# Mutating a minibinder against bacterial dihydrofolate reductase

Target, bacterial dihydrofolate reductase: MKNLSIIAAVAKGGAIGKNGGLLCHISADLQRFKALTTGHTIVMGRRTFDSLPKGALPNRRNIVITRNPQFSAPGVEVALSVEDAFRMAESDGEVFVIGGEQIYRATLPFASRLYLTEIDATFFGADAFFPDVNWKEWRETLREHHQSDDRNPHPYSFVNYER

Starting binder: QDDEEEEDELLNLADRAAFRLLYFVSRRFPDFTGEDDEDFDQRLARYQRALLRELFDDDRAFRRAFQVVEDYFFLYDDDDDADRQ

Backbone model:
Amino acid sequence: MKNLSIIAAVAKGGAIGKNGGLLCHISADLQRFKALTTGHTIVMGRRTFDSLPKGALPNRRNIVITRNPQFSAPGVEVALSVEDAFRMAESDGEVFVIGGEQIYRATLPFASRLYLTEIDATFFGADAFFPDVNWKEWRETLREHHQSDDRNPHPYSFVNYER
Amino acid sequence: QDDEEEEDELLNLADRAAFRLLYFVSRRFPDFTGEDDEDFDQRLARYQRALLRELFDDDRAFRRAFQVVEDYFFLYDDDDDADRQ
Repeated sequence: MKNLSIIAAVAKGGAIGKNGGLLCHISADLQRFKALTTGHTIVMGRRTFDSLPKGALPNRRNIVITRNPQFSAPGVEVALSVEDAFRMAESDGEVFVIGGEQIYRATLPFASRLYLTEIDATFFGADAFFPDVNWKEWRETLREHHQSDDRNPHPYSFVNYER
Repeated sequence: QDDEEEEDELLNLADRAAFRLLYFVSRRFPDFTGEDDEDFDQRLARYQRALLRELFDDDRAFRRAFQVVEDYFFLYDDDDDADRQ
């Protein structure tokens, strides 16, 4: 993949999820996610797709990776493997991997950009984690810190990495 | 003890309750699209707002929980200007 990006919200300890859902809701992060991904291709595992409350996201090419050849959903293109998803999207512009844990782990070796939301909080009981990153390979290109406020109870930063 | 930590826990509970309510509604009514979708979405938002008001007496927790509902309607909104930001 020539233009593969990963977008993820990651808390302390690498936590990204609990019981198939997000650790917490950050309005600014959802807005940033929409702004970055709209008009582009998003790639996700089936469990991440199942966590979307209204299914496929509009104005984006939605690719769902599953080994179940019988899976289908409105607005979704089904890939049977990561390699299948890469072949399907090979002529696309920027492709965003949006989760979950196993898909992040499988696609990280091919990514050239990380769009992370680094949440300054610990979430006990998290059961999904972002893969270990060899940070020596990555260059931080942007860091935008946000304090907690009435709408976002935890401090967080939008951080971009490239390699 | 730390009142800020207790307030953070309440707000996190409110976020989870709002998301679970939105998820339940979306799964029971999976096709929000159609000629009546905008009116239907508005009625669902008012219903969810009323339920969240009943669940949360605290104004911050209520506003937080309803913000989740509004943000997810925004995520699924097909507005070109919002998409460019």

All structures and binding outcomes here come from computation, and none has been measured.

## R27E/D71G

The R27E/D71G mutant comes out behind in the prediction. Binder R27 has no steady contact, but D71, on helix 3, hydrogen-bonds to target H25 and S27. Glycine cannot make those side-chain bonds and tends to loosen helices. That may explain the loss, though the mutant has no reliable pose and R27E could contribute.

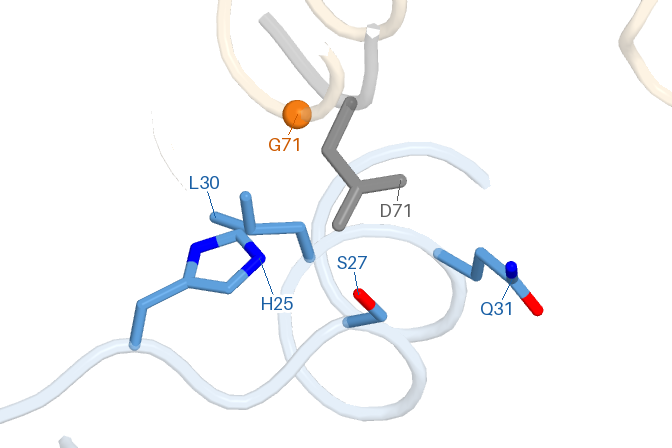
D71G near target H25 and S27, with the old side chain gray, the new one orange and target residues blue. Only one of the repeated predictions is pictured each time, with dashes for its possible hydrogen bonds; the text counts only contacts that most of the models share.

## F32M/Y76K

Predicted affinity falls with F32M/Y76K. Binder F32 makes no lasting contact, whereas Y76, at the end of helix 3, lies against target P53, K54, G55, L57 and P58 and hydrogen-bonds to the K54 and G55 backbone. Losing that ring is the likelier cause, but the mutant's placement is uncertain.

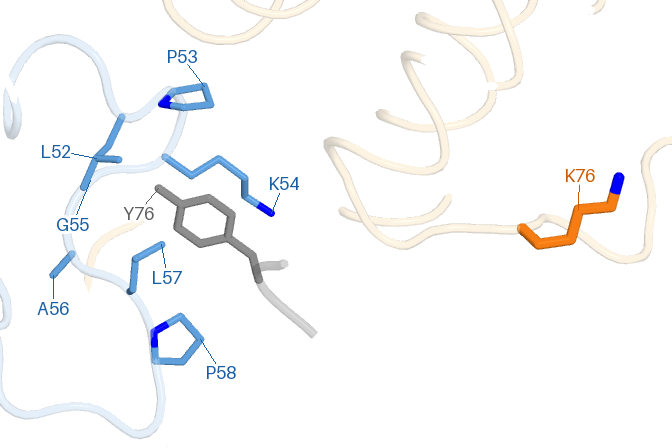
Y76K, laid onto the parent's pose, beside target P53, K54, G55, L57 and P58.

## D83P

D83P leaves the prediction about level. Neither residue engages the target from this spot in the binder's tail, and the starting binder remains the parent sequence.

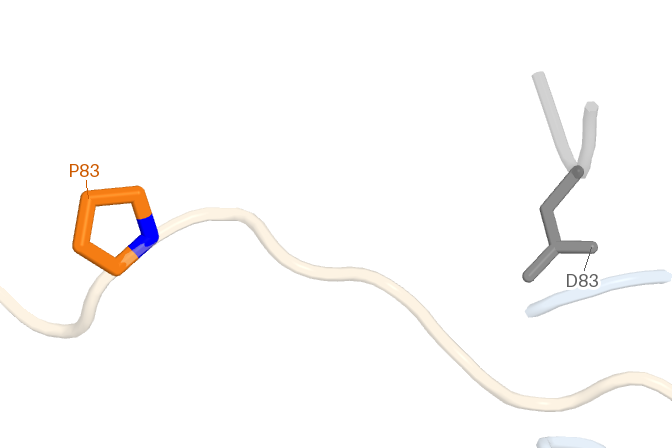
D83P, with the old binder laid onto the new pose and no target residue close enough to draw.

## N12D/F74W

N12D/F74W brings a predicted gain and becomes the parent sequence. Position 12, on helix 1, only grazes the target before and after. On helix 3, W74 keeps the phenylalanine's packing against target Q31 and K34 and its backbone bond to K34, while binder S26 newly meets target K54. The larger ring may cover the Q31 and K34 side chains better, but neither mutation is tested alone.

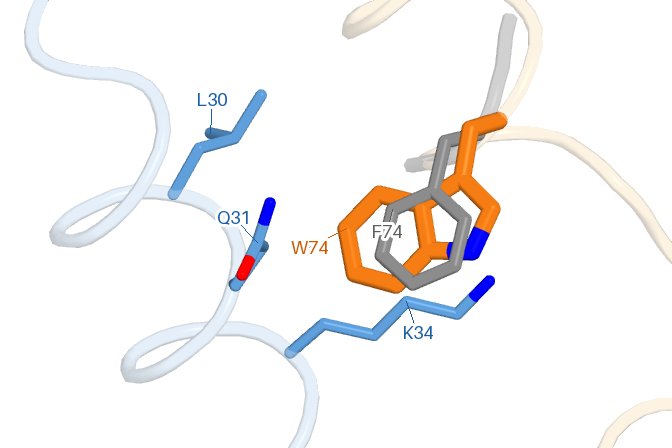
F74W beside target L30, Q31 and K34.

## L75I

L75I is expected to hurt. Both residues sit against target L30, F33, K34 and L57, so the contacts do not explain the loss. Isoleucine branches closer to the backbone, which may suit this largely hydrophobic patch, or the binder's helix, less well.

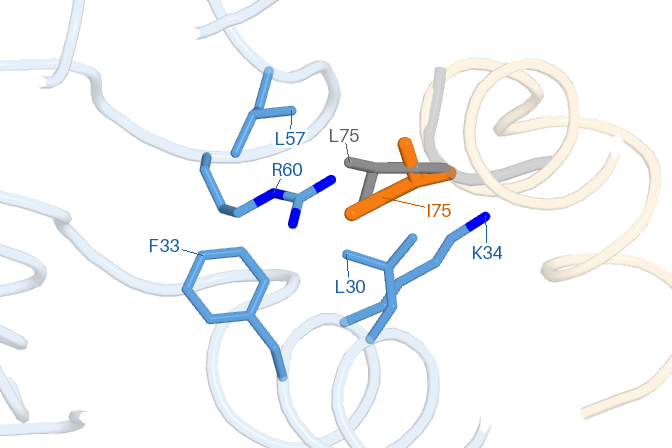
L75I among target L30, F33, K34 and L57.

## R60L/D71I

R60L/D71I produces a large predicted loss. In the parent, binder R60 hydrogen-bonds to the backbone of target D150, and D71 to target H25 and S27. Aliphatic side chains can make none of these bonds, and the mutant finds no dependable pose. Both mutants lacking D71 fall behind, suggesting that its carboxylate matters, though each carries a second mutation.

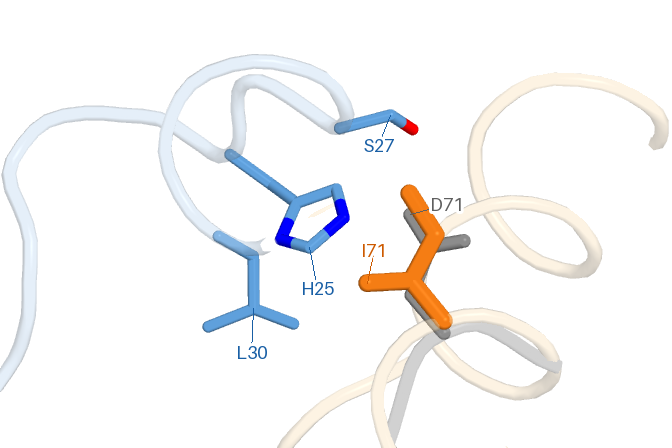
D71I, laid onto the parent's pose, near target H25, S27 and L30.

## F19Y

Predicted affinity holds steady with F19Y. On helix 1, F19 only brushes target L22 and H25, while tyrosine bonds to the target S51 backbone and rests on P53. Binder R64 meanwhile loses its bond to the target H25 backbone, perhaps cancelling the benefit. The parent sequence stays.

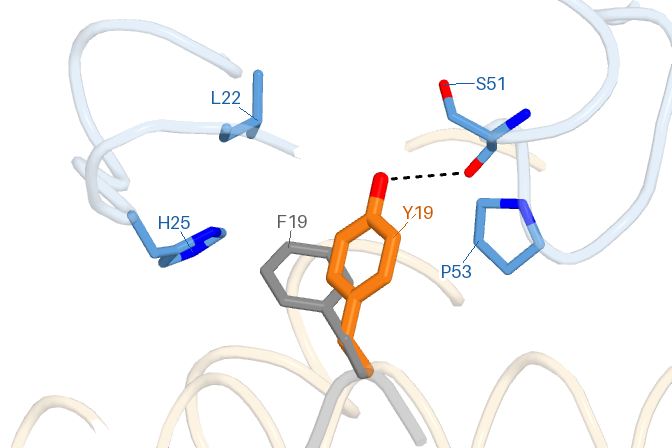
F19Y with target L22, H25, S51 and P53.

## R16Q

R16Q comes out ahead in the prediction and is carried forward. Arginine has no steady partner at this helix 1 position, whereas the shorter, neutral glutamine hydrogen-bonds to the backbone of target L22 and L23. Nearby, binder D12 gains a bond to target H154, and D15 settles against target C24 and H25. Helix 1 appears to seat better, although binder S26 and D71 lose packing on target K54 and S27, respectively.

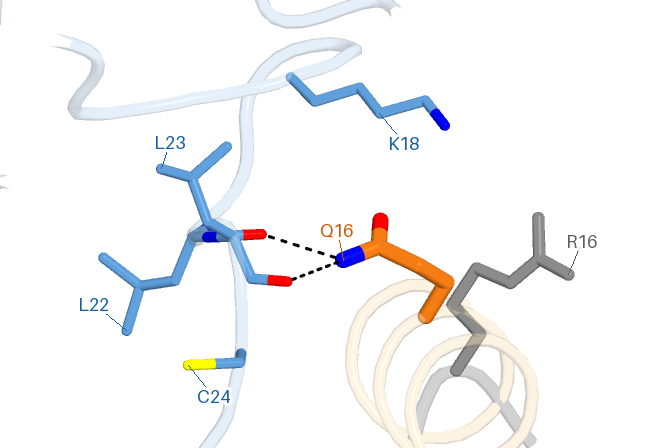
R16Q beside target K18, L22, L23 and C24.

## Y23V/D79A/A82P

With Y23V/D79A/A82P, predicted affinity rises, and all three mutations enter the parent sequence. Binder Y23 leans on target D50; the compact valine instead meets P53, a suitable nonpolar partner. Tail positions 79 and 82 stay clear of the target. Binder D12 adds packing on target F123 and H154, Q16 trades its bond to target L22 for packing, and F19 leaves target C24 and H25. Valine may let helix 1 shift favorably, but its effect is not isolated.

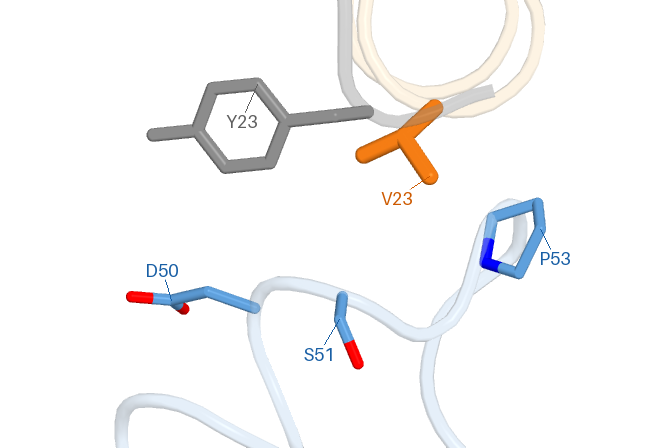
Y23V near target D50, S51 and P53.

## P30M/F73L

P30M/F73L is expected to help and becomes the parent sequence. Neither original residue holds a target contact. Now binder M30, on helix 1, and F40, on helix 2, lie against target K54, which L73 just grazes, while binder D78 slips off target P58. Nonpolar groups around the lysine's hydrocarbon stem could explain the gain, as could removing a proline from a helix.

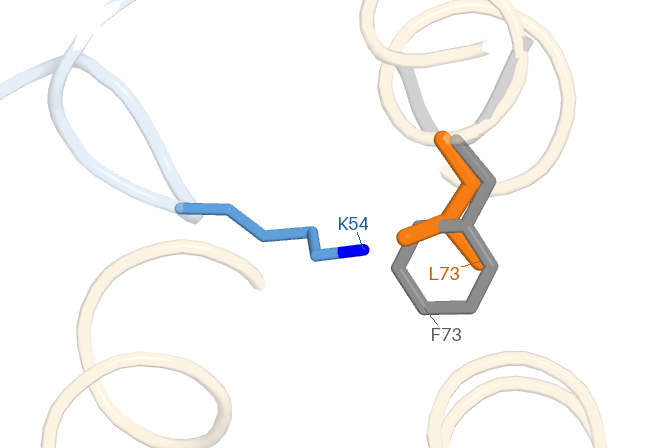
F73L near target K54.

## D41E/R64Y

D41E/R64Y falls far behind in the prediction. Binder position 41 keeps its salt bridge to target K54. On helix 3, R64 hydrogen-bonds to the backbone of both target H25 and R151, but tyrosine retains only the H25 bond. Although it adds packing on target P153, binder D8 loses that contact and D12 loses packing on target F123 and H154. The rigid ring may crowd helix 1, though D41E cannot be ruled out.

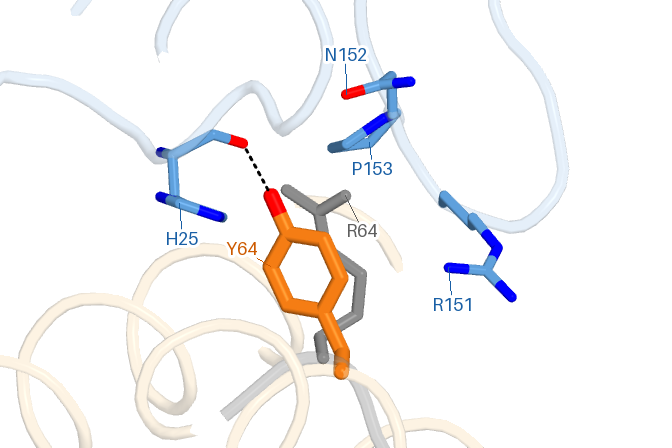
R64Y beside target H25, R151, N152 and P153.

## R20K/Y72F

R20K/Y72F makes little predicted difference and is not kept. Binder K20 bonds to the backbone of target N19, which arginine only skims. F72 preserves the tyrosine's packing against target L22, H25, L30 and P53, suggesting that the hydroxyl is dispensable here.

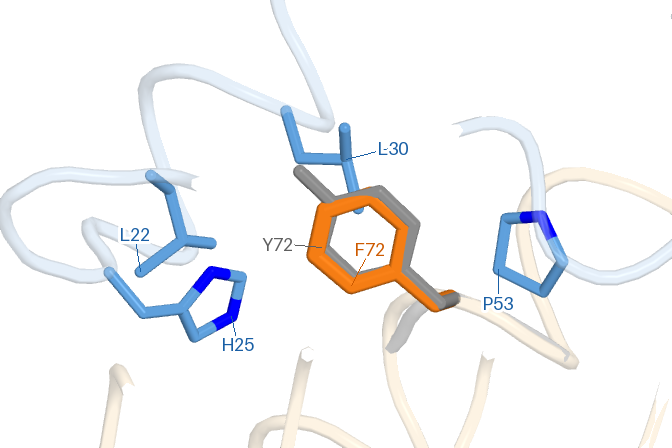
Y72F among target L22, H25, L30 and P53.

## D8E/D78N

The D8E/D78N mutant roughly ties with the parent sequence in the prediction. The longer E8 reaches target H154 as well as P153, and binder N78 turns a glancing contact with target N59 into a hydrogen bond. These peripheral additions bring no net benefit, and neither is retained.

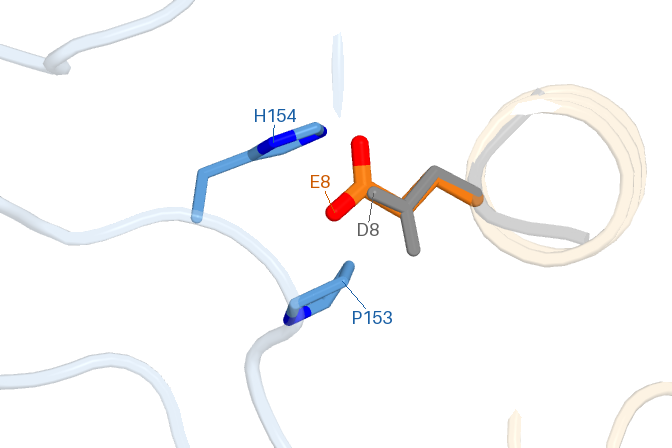
D8E beside target P153 and H154.

## D8S/V23T

No clear predicted change follows D8S/V23T, so the parent sequence stands. Serine weakens the binder's contact with target P153. Threonine, shaped much like valine, keeps the packing on target S51 and P53 and adds a bond to the S51 backbone, while binder Y76 regains target P53. The effects may be small or may offset each other.

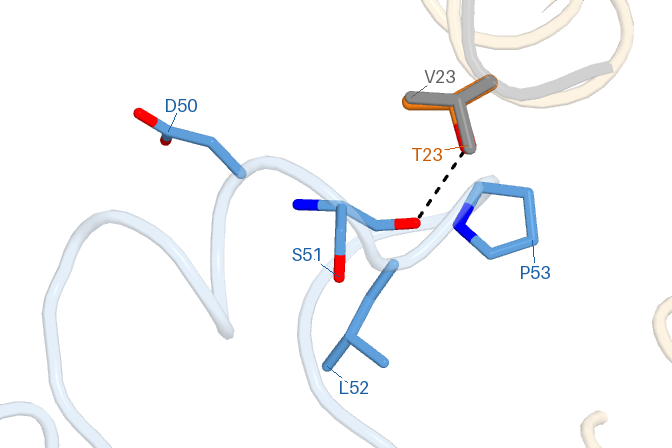
V23T beside target D50, S51, L52 and P53.

## D36P/Y76G

Predicted affinity drops sharply with D36P/Y76G. Proline removes the salt bridge from binder loop residue D36 to target K54. Glycine gives up Y76's bonds to the target K54 and G55 backbone and its broad packing, leaving a faint touch on P58. Both mutations strip contacts from the same target loop, so either could drive the loss.

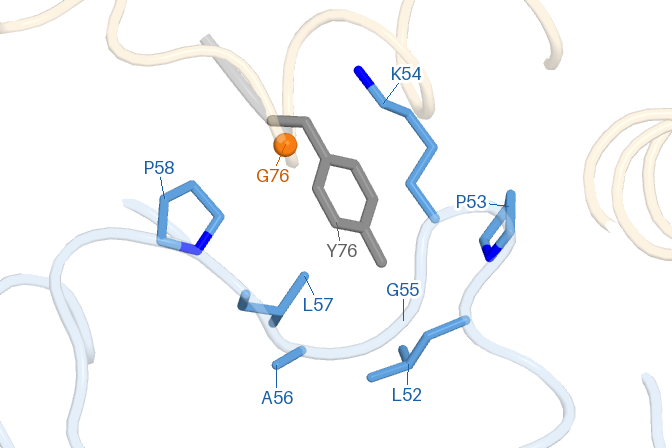
Y76G beside target K54, G55, L57 and P58.

## D78T

D78T is neutral in the prediction and is not adopted. Threonine rests on target P58, where aspartate only skirts P58 and N59. Extra packing from this tail position seems to count for little.

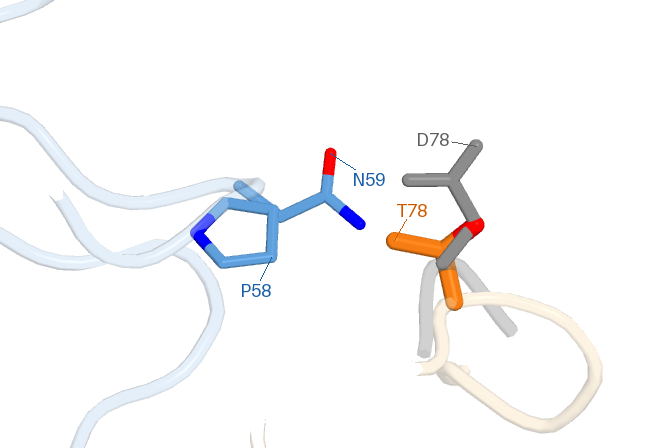
D78T near target P58 and N59.

## Q16I/L73R/D78K

Q16I/L73R/D78K gives a predicted loss. Isoleucine cannot replace binder Q16's bond to the target L23 backbone and scarcely reaches L22 or L23. Neighboring binder residues D12, F19 and V23 lose target F123, G21 and S51, respectively. R73 has no steady contact, while K78 meets target P58 and N59. A loosened helix 1 is a plausible cause, though added positive charge near target K54 might also hurt.

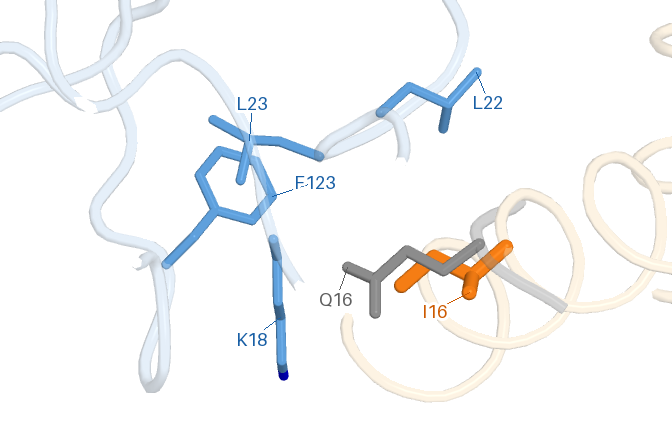
Q16I near target K18, L22, L23 and F123.

## F19Y/R27K

The prediction hardly moves with F19Y/R27K, and neither mutation is kept. Binder Y19 again bonds to the target S51 backbone and preserves packing on G21 and L22. K27 exchanges arginine's bonds to the backbone of target F49 and L52 for one to D50, and binder R64 loses packing on target R151. As before, the added tyrosine hydroxyl comes with no overall gain.

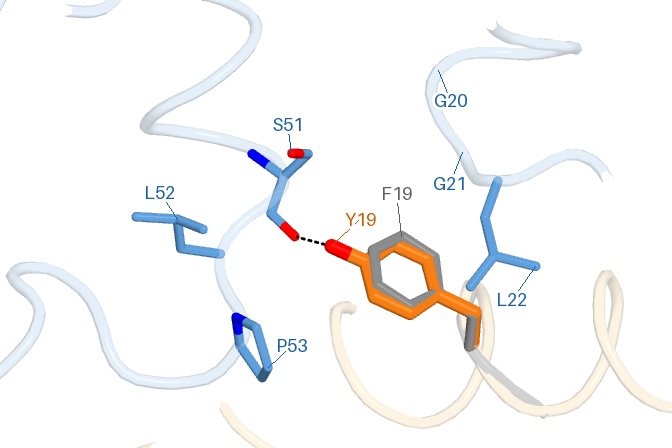
F19Y beside target G21, L22, S51 and P53.

## What the target wants from a binder

The best design carries N12D/R16Q/Y23V/P30M/F73L/F74W/D79A/A82P. It comes out far ahead of the start in the prediction, with a confidently modelled interface.

Final binder: QDDEEEEDELLDLADQAAFRLLVFVSRRFMDFTGEDDEDFDQRLARYQRALLRELFDDDRAFRRAFQVVEDYLWLYDDADDPDRQ

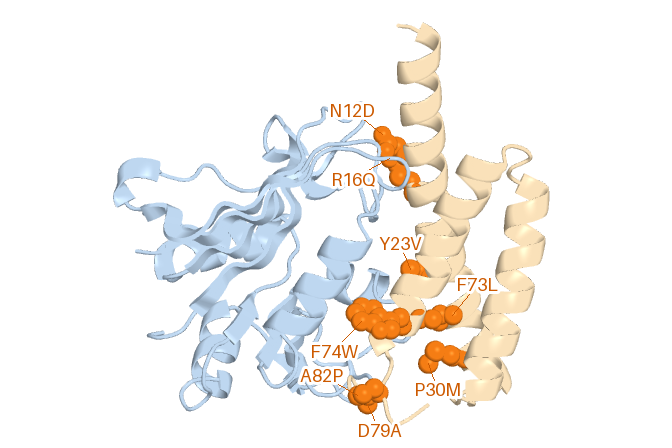
The final complex, with the target pale blue, the binder pale orange and side chains that differ from the start as orange spheres.

On binder helix 3, the predictions favor a nonpolar face: tyrosine or phenylalanine at 72, tryptophan at 74 against target Q31 and K34, leucine at 75 against target L30, F33 and L57, and tyrosine at 76 along target K54 to P58. They also favor keeping its polar anchors: D71 for target H25 and S27, R64 for the H25 and R151 backbone, and R60 for the D150 backbone.

On helix 1, they favor glutamine at 16 to bond with the target L23 backbone, an aromatic ring at 19, and a compact valine or threonine at 23 by target P53. Binder D12 and D15 add bonds to target H154 and H25. Target K54 is best served by nonpolar neighbors, binder M30 and F40, together with the acidic D36 and D41.

The predictions argue against isoleucine at 75, and against replacing the hydrogen-bonding side chains at binder 16, 60, 64, 71 and 76, although those losses all come from combined mutants. Extra contacts from binder positions 8, 20 and 78 bring no evident gain.